# Antibody edits against a Bacillus DUF3892 domain-containing protein

The site on this Bacillus DUF3892 domain-containing protein posed a problem of mixed chemistry. A short helix carried basic residues at one end and acidic residues at the other, beside a loop offering nonpolar proline and leucine surfaces. An antibody Fv had to accommodate both charges while covering that nonpolar patch. All structures and binding outcomes here came from computational prediction, and none was measured in the lab.

Target sequence: MEVEYLVGVQKNAFGEIMNFQTSSGRIISYRKAVQEIEDGLLSGYDLIPSHQSLPRIHAINMDNGLMNELPPF

Starting Fv: VH: EVQLVESGGGLVQPGRSLRLSCAASGFTFSDSRMHWVRQAPGKGLEWVSGINRDGSKIDYADSVKGRFTISRDNAKNSLYLQMNSLRAEDTALYYCAKSGWPLEGVPRYEYYWGQGTLVTVSS VL: DIQMTQSPSSLSASVGDRVTITCRASQSIGHRFNWFQHKPGKAPKLLIYGASYLYSGVPSRFSGSGSGTDFTLTISSLQPEDFATYYCQQRPNGVSWTFGQGTKLEIK

Numbering runs sequentially along each chain. In the starting model, heavy-chain CDR-H3 held target R31 through backbone hydrogen bonds and laid W101 against target V34, E38, L54 and P55. Heavy-chain R33 and R53 faced the helix's acidic end, while the light chain reached from target I37 to S50. Each design was compared with the baseline, the best design up to that point.

## Heavy-chain G105D

Against the baseline, heavy-chain G105D in CDR-H3 was predicted to leave binding about unchanged. The glycine's backbone hydrogen bond to target R31 gave way to a salt bridge from the aspartate, but heavy-chain P102 and L103 lost their backbone bonds to the same arginine. The charge pair may only have repaid what the loop gave up. The edit was not kept.

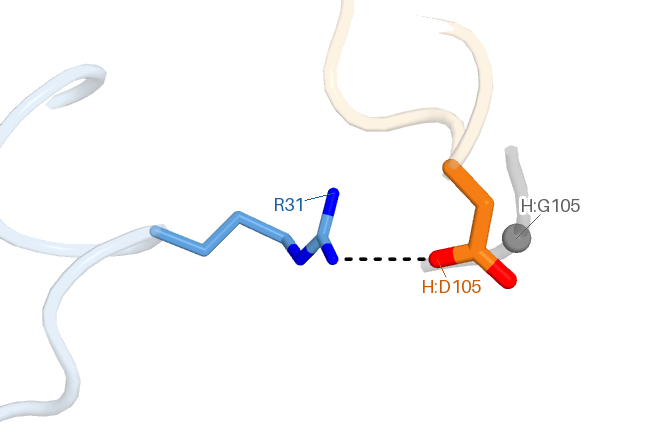
Heavy-chain G105D beside target R31, with the old side chain gray, the new one orange and target residues blue. The close-ups each come from a single predicted structure, whose polar contacts are dashed; some don't hold up in repeat predictions, and the text doesn't count them.

## Light-chain G50Y

When it came to light-chain G50Y in CDR-L2, predicted binding stayed about where it was. The glycine had only grazed target P49, whereas the tyrosine lay against L47, I48 and P49. An aromatic ring suits such a nonpolar stretch, but losses elsewhere, including the backbone bond from light-chain H31 to target D46, may have offset it. The glycine stayed.

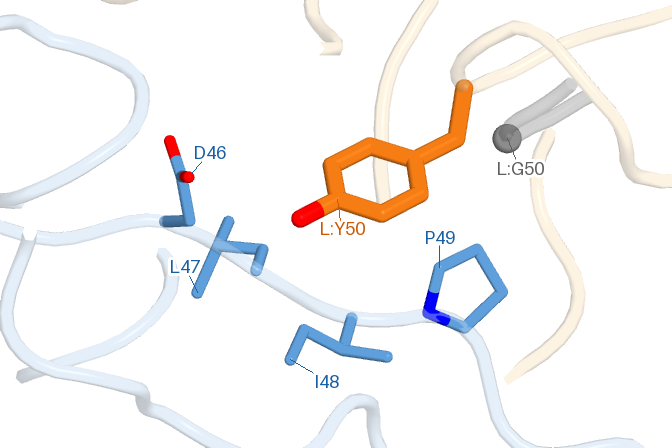
Light-chain G50Y with target D46, L47, I48 and P49.

## Heavy-chain R33A

Predicted binding under heavy-chain R33A, in CDR-H1, was improved. The arginine had formed salt bridges with target E38 and D39, while the alanine scarcely reached D39. Heavy-chain R53, however, gained a salt bridge to target E38 and contacts with Q35, and lost its unfavorable proximity to K32. In this setting, removing one arginine seemed to let another sit better on the acidic patch. This design became the baseline.

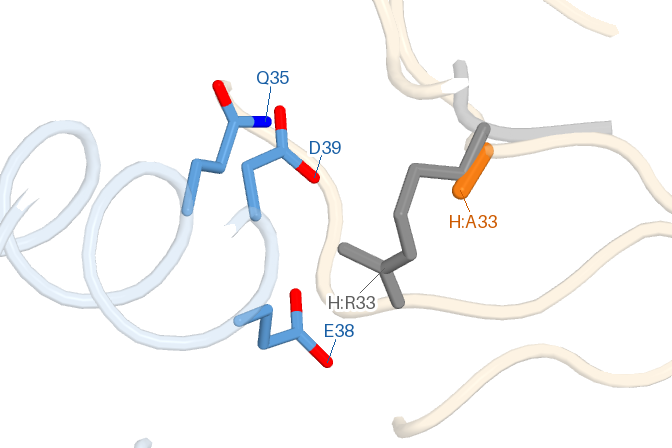
Heavy-chain R33A with target Q35, E38 and D39.

## Heavy-chain G100H

Heavy-chain G100H, in CDR-H3, lowered predicted affinity. The glycine had lightly touched target E38, and the histidine made no stable contact at all. Heavy-chain R53 also lost its hold on target Q35. The added bulk probably disturbed neighboring loops without offering the target anything, and the edit was dropped.

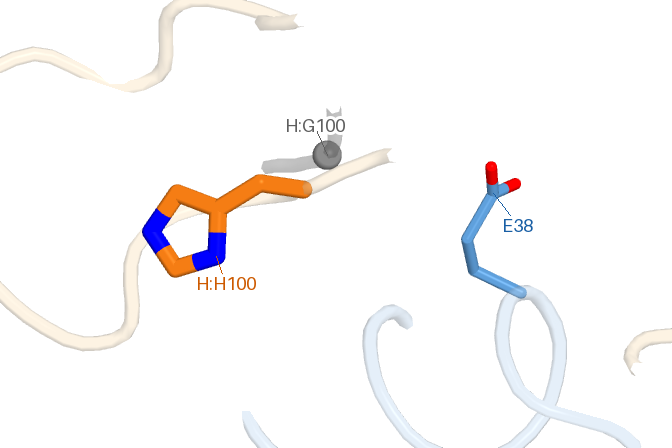
Heavy-chain G100H with target E38.

## Heavy-chain W101H

With heavy-chain W101H in place in CDR-H3, predicted binding fell sharply. The tryptophan had covered target V34, E38, L54 and P55, with backbone hydrogen bonds to Q35 and E38. With histidine, the binder could not be placed reliably. A smaller, more polar ring was plausibly a poor cover for this largely nonpolar patch. The baseline stood.

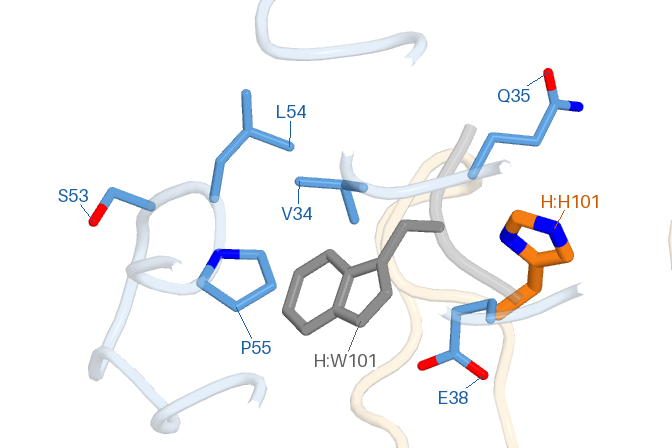
Heavy-chain W101H with target V34, Q35, E38, S53, L54 and P55.

## Heavy-chain W101Y

For heavy-chain W101Y, the predicted binding verdict was favorable. Tyrosine kept the packing on target V34 and P55 and the backbone bonds to Q35 and E38, though it gave up packing on E38 and L54. Light-chain Y53 newly reached target H51. These contacts did not fully explain the gain, but the ring may have supplied enough nonpolar surface with an easier fit. The edit joined heavy-chain R33A in the baseline.

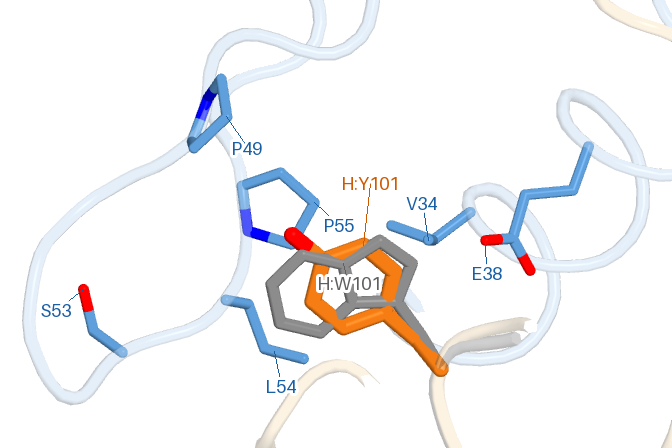
Heavy-chain W101Y with target V34, E38, P49, S53, L54 and P55.

## Heavy-chain G100T

Against that baseline, heavy-chain G100T was predicted to make a much poorer binder. Like histidine, threonine found no lasting target contact where glycine had brushed E38. The pose shifted, and heavy-chain R53 lost its bonds to target Q35 and E38, although heavy-chain E104 gained a salt bridge with target R31. Both replacements suggested that CDR-H3 needed glycine's small size or backbone freedom here. The glycine was retained.

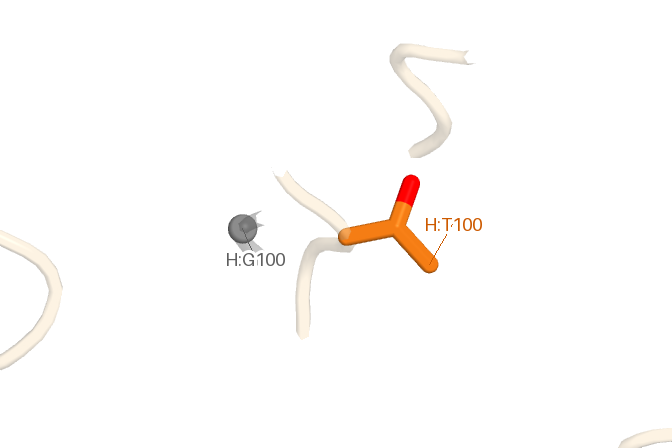
Heavy-chain G100T, with the old binder laid onto the new pose and no target residue near enough to draw.

## Heavy-chain L103M + light-chain Y53V

When it came to heavy-chain L103M + light-chain Y53V, in CDR-H3 and CDR-L2, predicted binding got much worse. Methionine kept leucine's backbone bond to target R31 and its packing on K32 and Q35, but no longer packed on R31. Valine still touched target P49 and H51, but lacked tyrosine's hydrogen bond to the P49 backbone and its contact with S50. Either edit could have been responsible, and neither was kept.

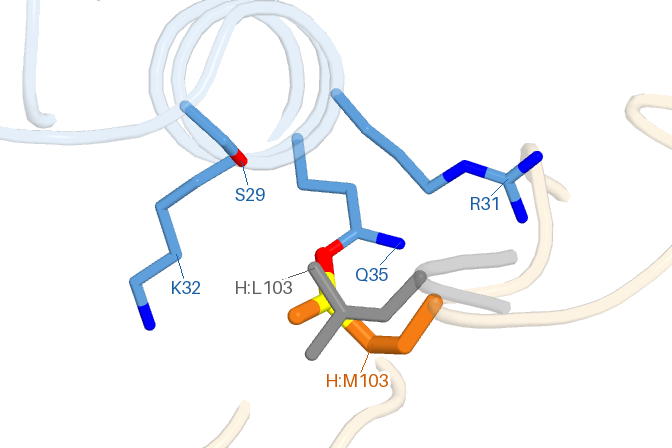
Heavy-chain L103M with target S29, R31, K32 and Q35.

## Heavy-chain Y101W + light-chain G94S

Predicted binding under heavy-chain Y101W + light-chain G94S was severely impaired. Heavy-chain Y101 had rested on target V34 and P55, and light-chain G94, in CDR-L3, had made a backbone-to-backbone hydrogen bond with target E38. The new design yielded no trustworthy pose. It differed from the earlier heavy-chain R33A design only by the serine, which pointed to light-chain G94S as the reason the pose was lost. Both edits were discarded.

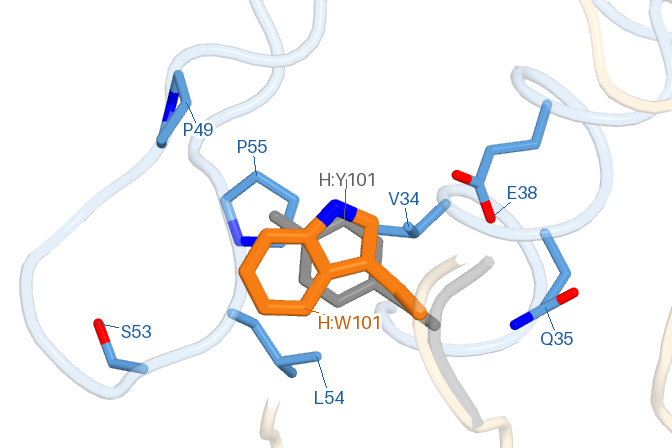
Heavy-chain Y101W with target V34, Q35, E38, P49, S53, L54 and P55.

## Light-chain G94L

Light-chain G94L greatly lowered predicted affinity. The backbone bond to target E38 disappeared, and leucine made no consistent contact in its place. Neighboring light-chain N93 lost target I37 and the Y45 backbone, and light-chain R32 lost its salt bridge with target D46. A side chain here probably kept CDR-L3 from approaching the end of the helix. The baseline was unchanged.

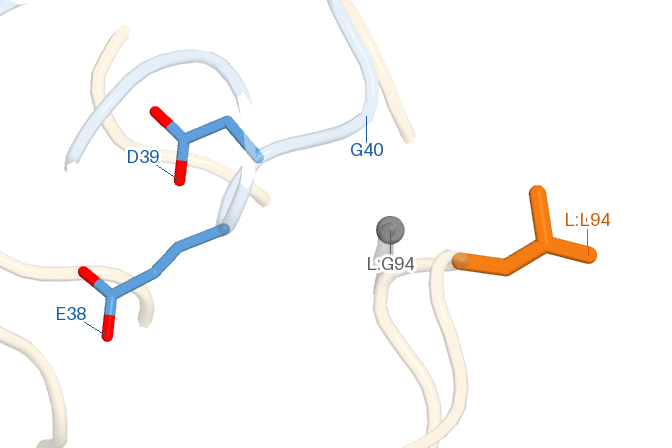
Light-chain G94L with target E38, D39 and G40.

## Heavy-chain Y101Q

With heavy-chain Y101Q in place, predicted binding fell steeply. Tyrosine had packed on target V34 and P55, but glutamine left the complex without a dependable pose. As with histidine, a smaller polar side chain seemed unable to replace a broad aromatic face. Tyrosine was kept.

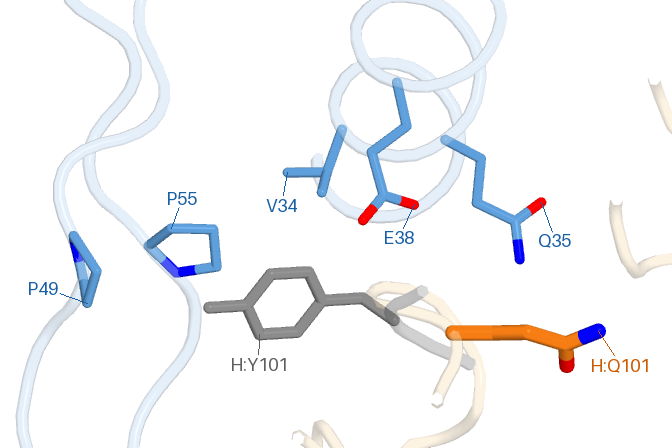
Heavy-chain Y101Q, with the variant laid onto the earlier design's pose, beside target V34, Q35, E38, P49 and P55.

## Heavy-chain A33R + light-chain Y49L

For heavy-chain A33R + light-chain Y49L, the predicted verdict was favorable. Where alanine had hardly met target D39, the restored arginine packed on E38 and D39 and bound E38 through a salt bridge and a hydrogen bond to its backbone. The leucine, a framework residue, packed on target P49, which tyrosine had only skimmed. Heavy-chain Y101 also gained packing on target E38.

Both edits made chemical sense, but their contributions could not be separated. Since removing this arginine had helped earlier, its value may have depended on its surroundings, or the leucine may have supplied the gain. Both entered the baseline.

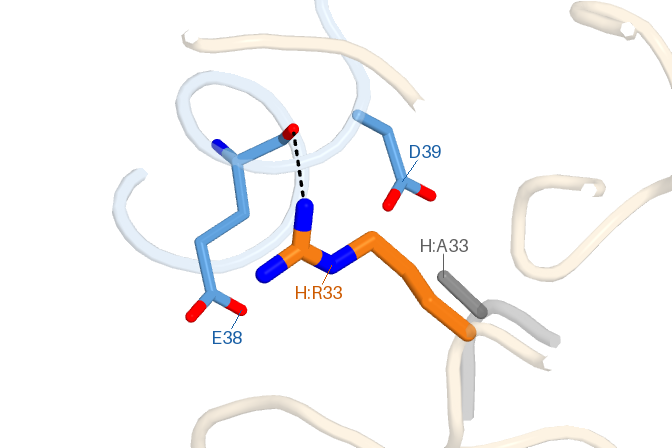
Heavy-chain A33R with target E38 and D39.

## Heavy-chain Y101W + light-chain G94S on the updated baseline

Against the updated baseline, heavy-chain Y101W + light-chain G94S was predicted to make a far poorer binder. This time a pose formed. Tryptophan added packing on target P49 but lost the backbone bond to E38. Serine lost glycine's bond to target E38 and sat only loosely near I37 through G40. Heavy-chain R33 lost its salt bridge to target E38 as well. The loosened hold on that glutamate offered a likely explanation, though this design did not separate the edits. Neither was carried forward.

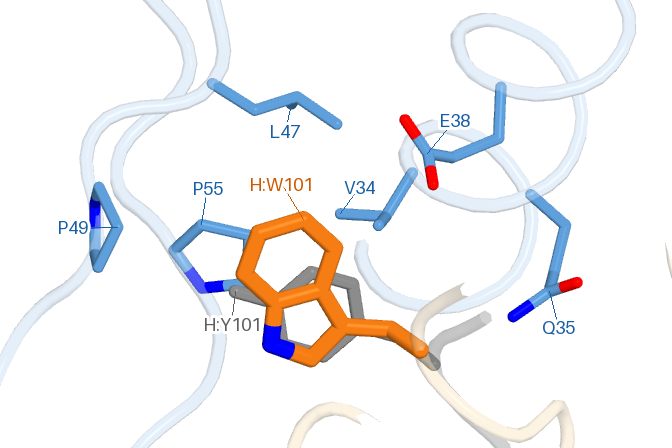
Heavy-chain Y101W with target V34, Q35, E38, L47, P49 and P55.

## Heavy-chain G105A

When it came to heavy-chain G105A, predicted binding got much worse. Alanine kept glycine's own backbone bond to target R31, but heavy-chain P102 and L103 lost theirs, just as they had with aspartate. Either side chain apparently disturbed the turn around the arginine, and a methyl group offered no salt bridge in return. The edit was dropped.

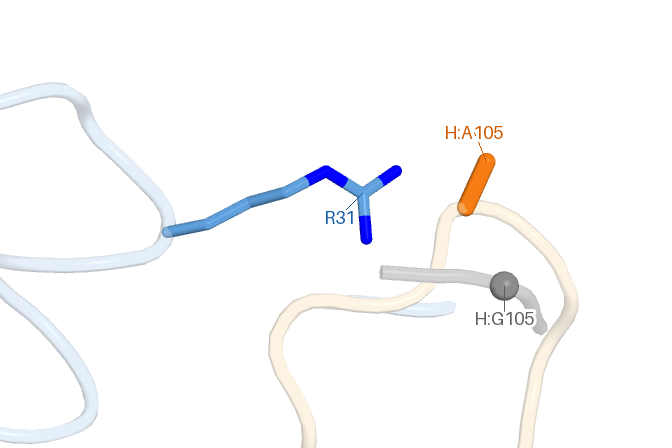
Heavy-chain G105A with target R31.

## Heavy-chain Y109W

Predicted binding under heavy-chain Y109W, in CDR-H3, was impaired. Tryptophan formed a hydrogen bond with target E38, which tyrosine had only just reached, while heavy-chain R53 lost a backbone bond to target D39. That exchange did not clearly account for the decline. The baseline was retained.

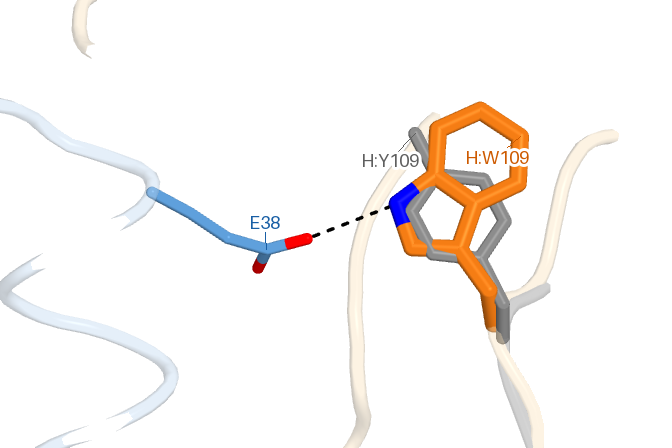
Heavy-chain Y109W with target E38.

## The resulting design

The best design came from heavy-chain A33R + light-chain Y49L. With the arginine restored, it differed from the start only by heavy-chain W101Y + light-chain Y49L. It was predicted to bind far better than the starting Fv, with a confidently modelled interface.

Final Fv: VH: EVQLVESGGGLVQPGRSLRLSCAASGFTFSDSRMHWVRQAPGKGLEWVSGINRDGSKIDYADSVKGRFTISRDNAKNSLYLQMNSLRAEDTALYYCAKSGYPLEGVPRYEYYWGQGTLVTVSS VL: DIQMTQSPSSLSASVGDRVTITCRASQSIGHRFNWFQHKPGKAPKLLILGASYLYSGVPSRFSGSGSGTDFTLTISSLQPEDFATYYCQQRPNGVSWTFGQGTKLEIK

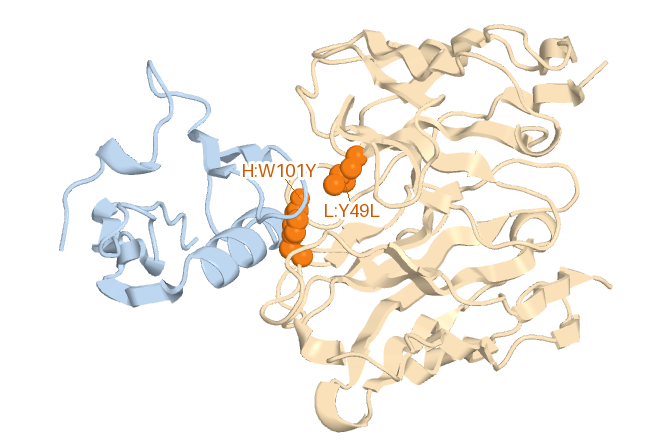
The whole final complex, with the target pale blue, the binder pale orange and side chains that differ from the start as orange spheres.

## What the predictions favored at this site

The predictions favored a broad aromatic side chain at heavy-chain 101 over target V34 and P55, preferably tyrosine. Target R31 was held by the backbone of heavy-chain P102 through G105. Target E38 and D39 were met by heavy-chain R53 and R33, although the latter's benefit was not established. Light-chain L49 and Y53 gave target P49 nonpolar cover, while light-chain N93 and R32 supplied polar partners for the target Y45 backbone and D46.

The predictions also favored glycine at heavy-chain 100 and light-chain 94, and at heavy-chain 105, where aspartate merely broke even. The edits to avoid were added bulk at those glycines, histidine or glutamine at heavy-chain 101, tryptophan at heavy-chain 109, and heavy-chain L103M + light-chain Y53V together. A new side-chain contact did not improve predicted binding when it came at the cost of the backbone hydrogen bonds around the target helix.